The binder covers a surface of pilin made of an exposed β-strand and the neighbouring loops, where acidic side chains lie among aromatic and aliphatic ones.

Target sequence: MKHPLTLALAFVSLSSAIAMADATVQIVNQSGWELHEIYFSPASQDNWGEDHLGEDVLEQGDSLTLTGVESGNWDIRLVDEDGDECTLEDVHITESEQWVVTEDDLLGCQAATD

Starting minibinder, 75 residues: QKPYNGAAKEESEKEGEALIKRMSAEKLKEFRNFARNFLKSGEKFALFVVDGRPYRFTKRQAAYLLEPALRIEKQ

Modelled complex:
């Protein structure tokens, strides 16, 4: 004798009324360096636009949250306290995520960025 | 590699109001949720994307743009 599974109805009744929310990306600086400039631009855009840190510095342990990110490819540029650049092109973003920038991530990116 | 553009400085309150005026009702709801969350956070500033472009907001700007009465005074 087998029991019918009673879980089948749970999948449908909790449809998200806000399913169209764009992504939120949090950049957390754990690199050991200060970040002095951050650029964030759609990959389709032909220029970086403005530095988003302005007068501020993203210190070790600090974070910056970007909300309303449409699904797609994005270009990201970080400049640290020594002026060393890390550029990531065509970063595919489809869901909210946290990017913890480690020392290895930053240095590796800078080495790949000329 | 993208060429650098002449950088605009911090977004003004006037620029924030113009941005809100262009938003759809759904995007505006998203913005208000963003602003409320940002005001509760420990971050000094945050970014919100409109039409594929990130805009920078301080806590003062976010608080200003959440107040419905302020839009009447700014006309």
């Amino acid at each position: 004798m087998k029991h019918p599974l009673t879980l089948a109805l749970a999948f449908v009744s909790l449809s998200s009324a806000i399913a169209m929310a764009d992504a939120t990306v949090q950049i957390v600086n754990q690199s050991g360096w200060e970040l002095h400039e951050i650029y964030f631009s759609p990959a389709s855009q032909d220029n970086w636009g403005e530095d988003h840190l302005g007068e501020d510095v993203l210190e070790q342990g600090d974070s910056l949250t970007l909300t309303g990110v449409e699904s797609g490819n994005w270009d990201i540029r970080l400049v640290d306290e020594d002026g060393d650049e890390c550029t990531l092109e065509d970063v595919h973003i489809t869901e909210s995520e946290q990017w913890v920038v480690t020392e290895d991530d930053l240095l590796g990116c800078q080495a790949a960025t000329d | 590699q993208k060429p650098y553009n002449g950088a605009a400085k911090e977004e003004s309150e006037k620029e924030g109001e113009a941005l809100i005026k262009r938003m759809s009702a759904e995007k505006l709801k998203e913005f208000r949720n963003f602003a409320r969350n940002f005001l509760k956070s420990g971050e000094k500033f945050a970014l919100f994307v409109v039409d594929g472009r990130p805009y920078r907001f301080t806590k003062r700007q976010a608080a200003y743009l959440l107040e419905p009465a302020l839009r009447i005074e700014k006309q």

The binder's first strand pairs with the target's backbone at Thr65 and Thr67, while its N-terminal loop lies against the target's Trp48. All structures and outcomes here come from computation, not from measurement. Each design mutates the parent sequence, meaning the best one so far.

## Design 1

E43R+K44H+F45N+F48S is predicted to bind far worse than the starting sequence. In the parent, Glu43 hydrogen-bonds to the target's Gln26, Ser63 and Thr65, and binder Phe45 rests on the target's Leu53 and Leu64. The mutant cannot be placed reliably; charge reversal and lost hydrophobic surface are both plausible causes.

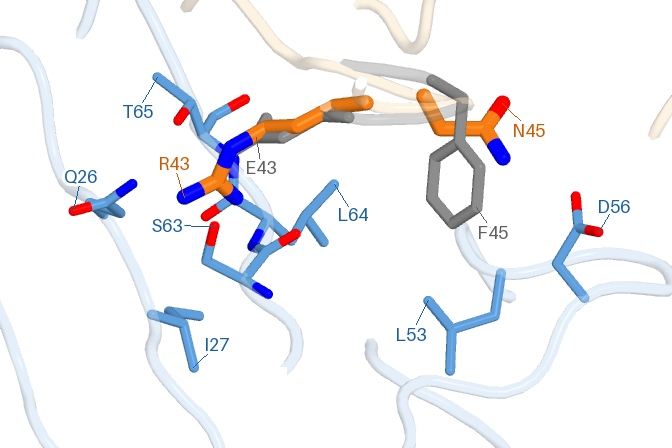
E43R and F45N overlaid on the parent's pose, with old side chains gray, new ones orange and target residues, including Gln26, Leu53 and Thr65, blue. In every panel, a dashed line is a polar contact in that particular model; the text follows the consensus of the predictions, so the two can differ.

## Design 2

K2A+F48S comes out far behind in the prediction, with no dependable complex. Binder Lys2 forms a salt bridge to the target's Asp75 and hydrogen bonds to its Ser41, Pro42 and Gln45, which alanine's methyl group cannot do. Binder Phe48, lying on target Thr67, goes too, so the effects cannot be separated.

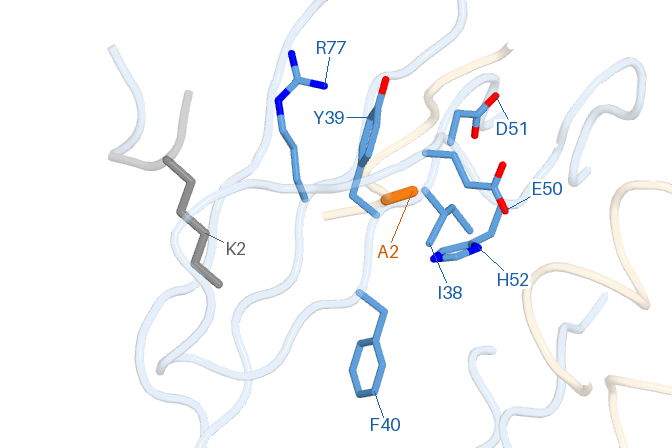
K2A on the parent's pose, with target Tyr39, Phe40 and His52.

## Design 3

With F48L+R56M, predicted binding is much worse. Binder Arg56 pairs with the target's Asp56 and hydrogen-bonds to its His52 backbone. Neutral methionine presumably forfeits both interactions, though the mutant's placement is uncertain and F48L may contribute.

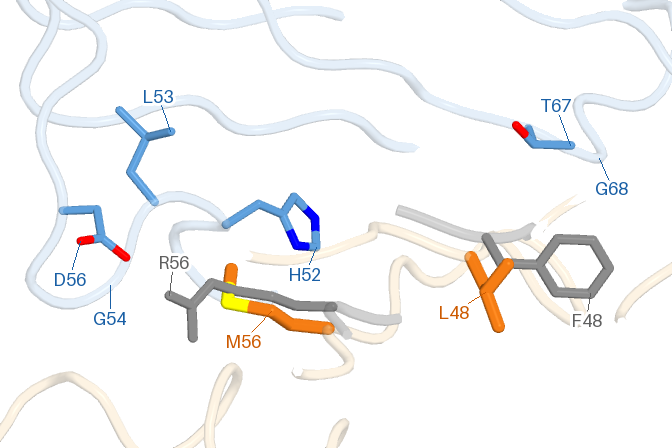
R56M and F48L on the parent's pose, with target His52, Asp56 and Thr67.

## Design 4

Y4I+A46S is predicted to bind better and becomes the parent sequence. Binder Ile4 gives up tyrosine's hydrogen bonds to the target's Arg77 and Glu85, and nestles against its Tyr39 and Trp48. Binder Ser46 hydrogen-bonds to the backbone of target Thr65, which alanine only grazed, and binder Gly52 gains a backbone hydrogen bond to target Glu70. Either mutation could supply the benefit.

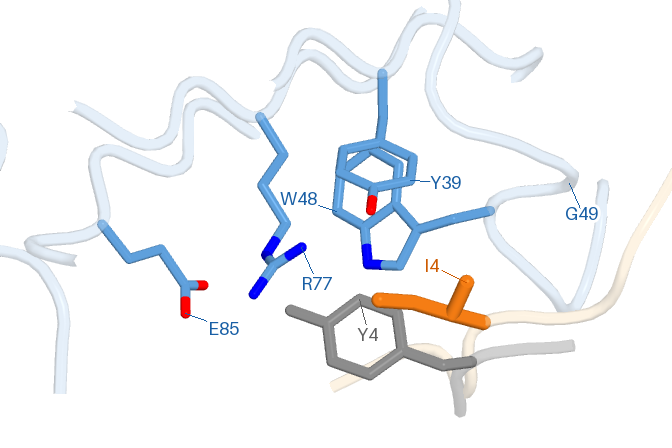
Y4I beside target Tyr39, Trp48, Arg77 and Glu85.

## Design 5

I4N+E43L+F48L+P54R falls far behind the new parent in the prediction, and its binding mode is unresolved. Leucine cannot make the side-chain hydrogen bonds of binder Glu43, and arginine may fit poorly where binder Pro54 meets the target's Phe40 and His52.

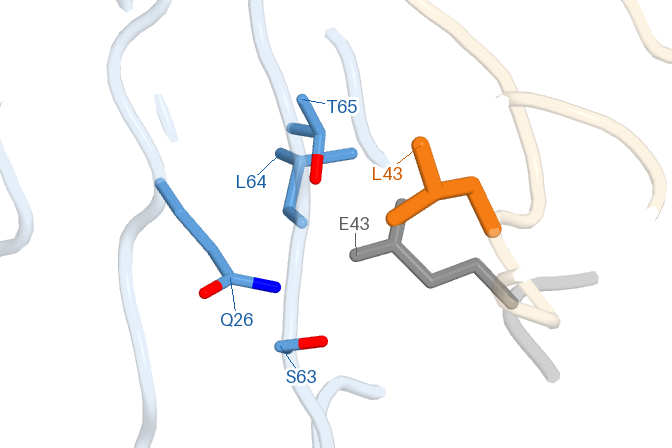
E43L on the parent's pose, with target Gln26, Ser63 and Thr65.

## Design 6

K27R+S46Q+L47T+V49S is predicted to bind much worse. The parent's Leu47 and Val49 make the strand pairing, with side chains against the target's Leu64, Leu66 and Val69. No reliable complex emerges, but smaller, polar residues probably suit this hydrophobic strip poorly.

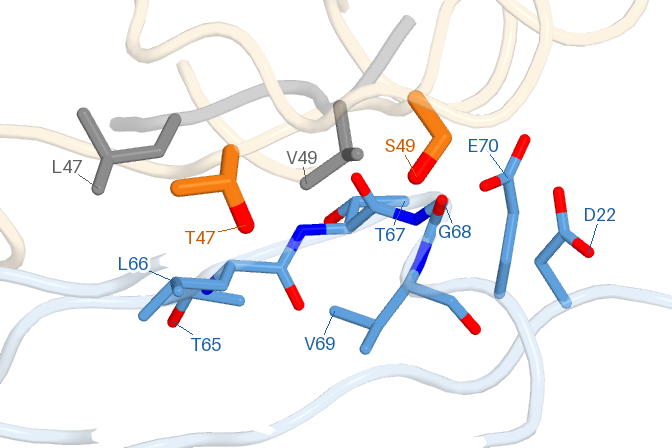
L47T and V49S on the parent's pose, with target Leu66, Thr67 and Val69.

## Design 7

For F34Y+L47A, predicted binding is far worse and the geometry is in doubt. Alanine likely leaves a hollow where binder Leu47 meets the target's His52, Leu64 and Leu66. The hydroxyl added to binder Phe34, beside target Thr67, may also matter.

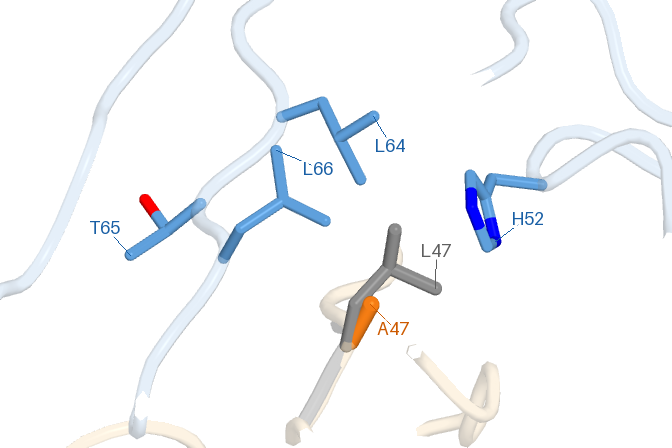
L47A beside target His52, Leu64 and Leu66.

## Design 8

The prediction puts K2R+E43L far behind, without a settled placement. Arginine keeps the charge of binder Lys2, but its broad, flat tip may not fit the same hydrogen-bond partners. Losing the carboxylate of binder Glu43 is another possible cause.

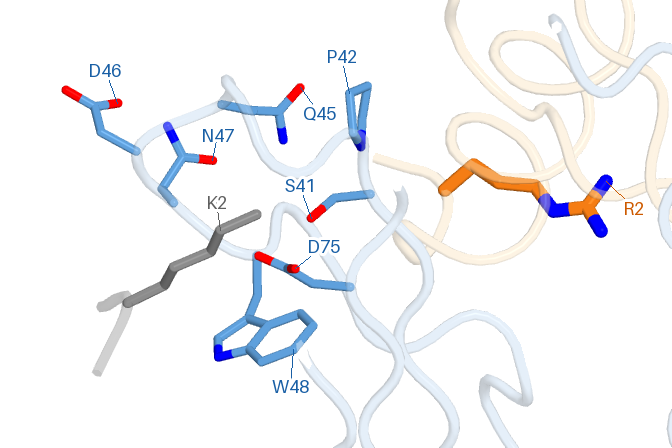
K2R on the parent's pose, with target Ser41, Trp48 and Asp75.

## Design 9

Q1G+K9R+E30D+F45S is predicted to bind worse. Binder Ser45 only brushes the patch around target Leu64 that phenylalanine covered, and binder Arg9 loses lysine's contact with target Glu50. Binder Asp30 still holds a negative charge near target Asp22. Hydrogen bonds from the binder's Asn5 and Arg56 also disappear, suggesting a wider loosening.

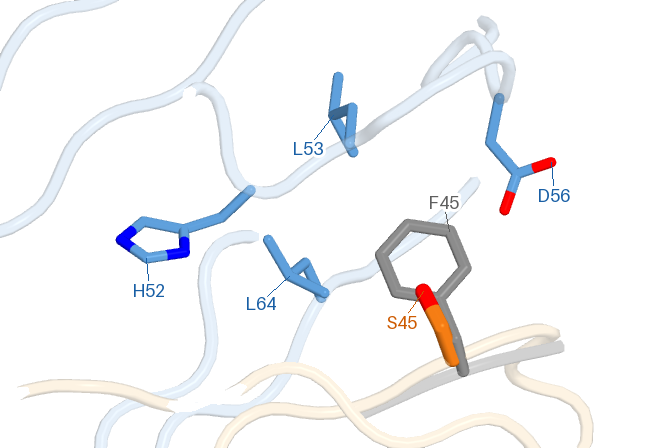
F45S beside target Leu53, Asp56 and Leu64.

## Design 10

A8K+F45W+L47Y+V49T comes out far behind in the prediction. The larger rings at binder positions 45 and 47 may crowd each other around target Leu64, which both original residues touch, although there is no trustworthy structure to confirm this.

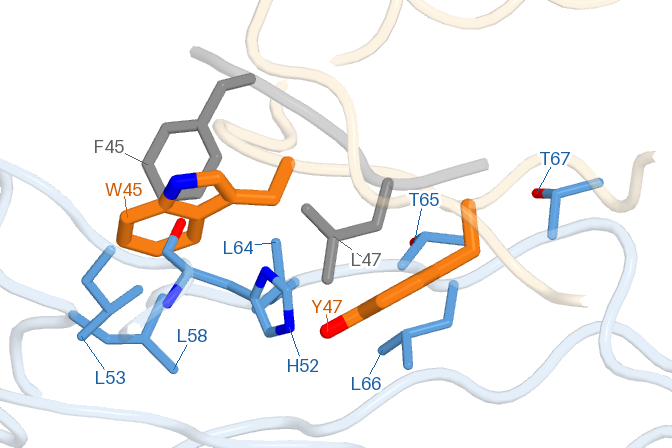
L47Y and F45W on the parent's pose, with target His52, Leu53 and Leu64.

## Design 11

With K2Y+P54Y, the binder is predicted to bind much worse and finds no clear position. Tyrosine cannot replace lysine's salt bridge to target Asp75, and it may be too bulky for proline's place against the target's Phe40 and His52.

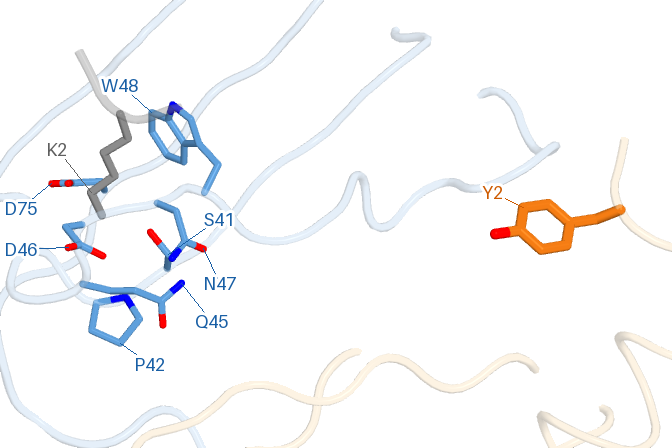
K2Y on the parent's pose, with target Ser41, Trp48 and Asp75.

## Design 12

K2I+N5S+A7N+E43I comes out behind in the prediction. The binder shifts, and its N-terminal loop loses contacts with the target's Tyr39, Trp48, Gly49 and Asp75. Binder Ile43 touches target Thr65 without hydrogen bonding. New interactions, including a salt bridge from binder Lys44 to target Asp62, may explain why the setback is smaller than in other designs that replace Lys2.

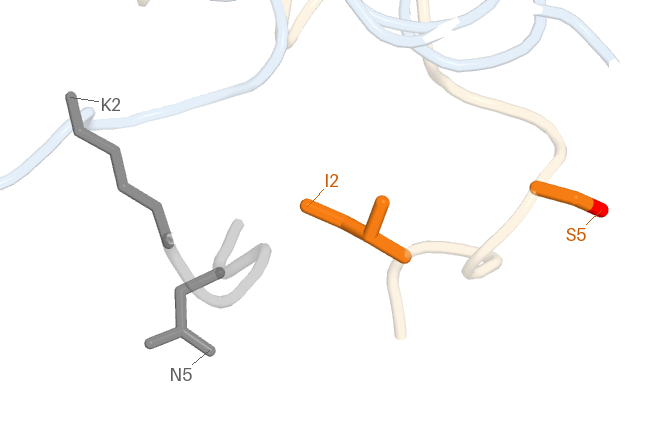
K2I and N5S, with the parent laid onto the new pose and no target residue near enough to draw.

## Design 13

I4Y+G52F is predicted to bind far worse, with no reliable arrangement. Tyrosine at binder position 4 was accommodated in the starting complex, so suspicion falls mainly on G52F. Glycine permits backbone angles that phenylalanine disfavors, and this loop may need them to reach target Glu70.

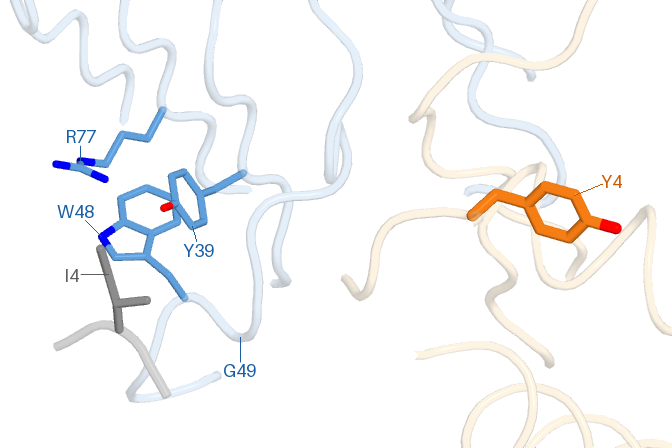
I4Y on the parent's pose, with target Tyr39, Trp48 and Arg77.

## Design 14

K2E+G6H+E43Y+R56N ends up far behind in the prediction. The complex is uncertain, but the mutations remove the positive partners of the target's Asp75 and Asp56, and binder Glu2 would likely be repelled by Asp75.

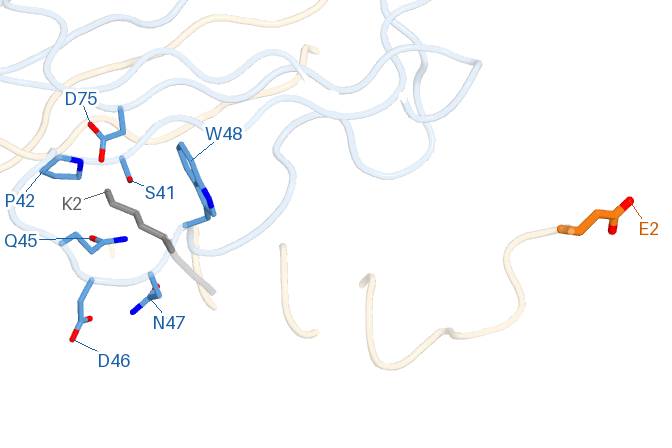
K2E on the parent's pose, with target Asp46, Trp48 and Asp75.

## Design 15

Predicted binding is much worse for Q1N+A7N+L47T+R56N, which cannot be positioned with confidence. The parent's Gln1 and Ala7 hardly reach the target, so the likelier losses are binder Leu47's hydrophobic contacts and binder Arg56's salt bridge.

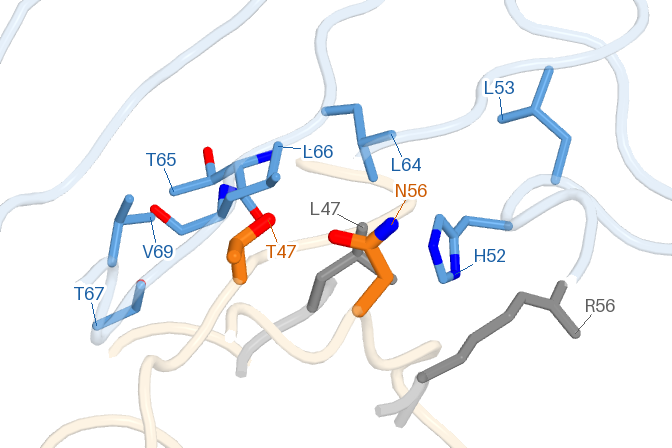
L47T and R56N on the parent's pose, with target His52, Leu64 and Leu66.

## Design 16

I4D+A8Y+K9N+S46H is predicted to bind far worse. Binder His46 makes a hydrogen bond to target Thr67, but the binder moves: its positions 4, 8 and 9 disengage, and its Lys2 loses hydrogen bonds. Aspartate is probably a poor substitute for isoleucine against the target's Tyr39 and Trp48.

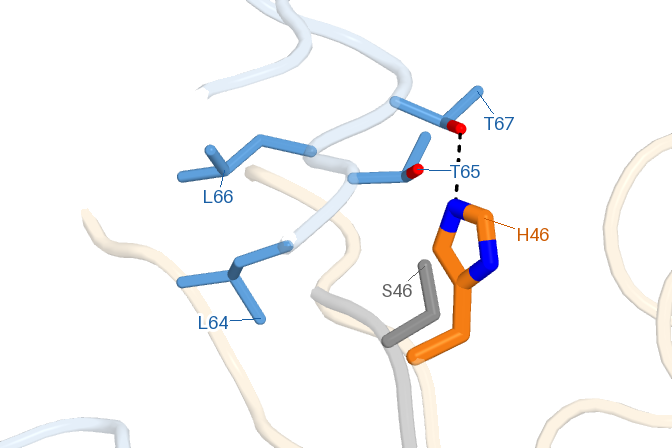
S46H beside target Thr65 and Thr67.

## Design 17

The prediction places A8S+F45H+S46Q+V50I behind the parent sequence. Binder His45 hydrogen-bonds to the target's Asp56 but no longer covers its Leu53 and Leu64. Binder Gln46 lacks serine's hydrogen bond to target Thr65, and binder Gly52 releases target Glu70. The polar gains, including one from binder Ser12 to target Glu50, apparently do not compensate.

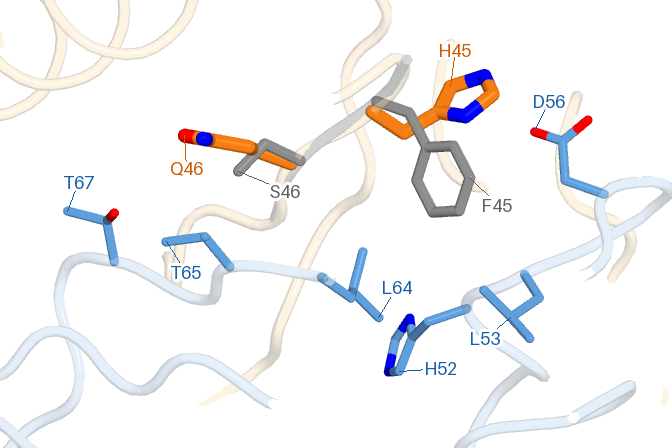
F45H and S46Q beside target Leu53, Asp56, Leu64 and Thr65.

## Design 18

I4R+N5G+E11L+K40N comes out ahead in the prediction and is kept. Binder Arg4 retains contact with the target's Tyr39 and Trp48 and also meets its Arg77, despite their like charges. Binder Gly5 preserves the backbone hydrogen bond to target Gly49, while the binder's Gly6 gains one to target Asp51 and its Ala7 and Ala8 settle onto the surface. Glycine's flexibility may allow this closer fit, but no mutation is tested alone. The binder's Leu11 and Asn40 make no lasting target contact.

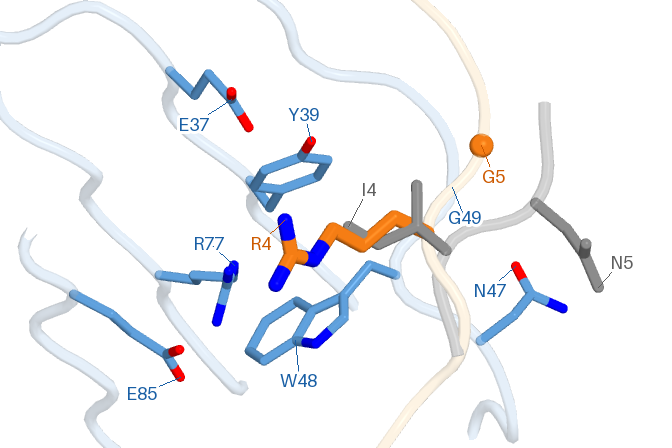
I4R and N5G beside target Tyr39, Trp48, Gly49 and Arg77.

## What the target wants

Design 18 is the best overall. It carries Y4R+N5G+E11L+K40N+A46S relative to the starting sequence and is predicted to bind far better, with a confidently modelled interface.

Final sequence: QKPRGGAAKELSEKEGEALIKRMSAEKLKEFRNFARNFLNSGEKFSLFVVDGRPYRFTKRQAAYLLEPALRIEKQ

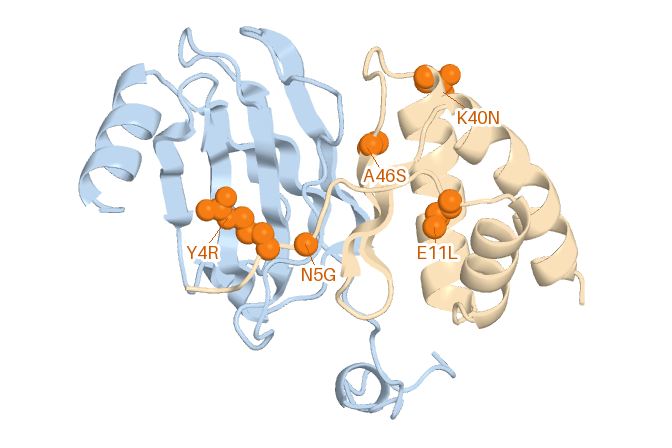
The final complex, with the target pale blue, the binder pale orange and side chains that differ from the start as orange spheres.

Because mutations always come in groups, preferences at single positions are inferences. Along the target's exposed strand, the predictions favor backbone pairing supported by well-sized hydrophobic side chains: the binder's Phe45, Leu47, Phe48 and Val49, with compact Pro54 nearby. Around these, they favor binder Glu43 and Ser46 for hydrogen bonds to target Thr65, and binder Arg56 opposite target Asp56.

In the binder's N-terminal loop, the predictions favor Lys2 facing target Asp75, isoleucine or arginine at position 4 to lie against the target's Tyr39 and Trp48, and small residues at positions 5 to 8 that let the two backbones meet.

They disfavor designs that remove the binder's charges at 2, 43 or 56, shrink, enlarge or add polarity to its residues 45 and 47, or put bulky side chains at 52 and 54. A new hydrogen bond is not expected to help much if it costs an existing hydrophobic fit.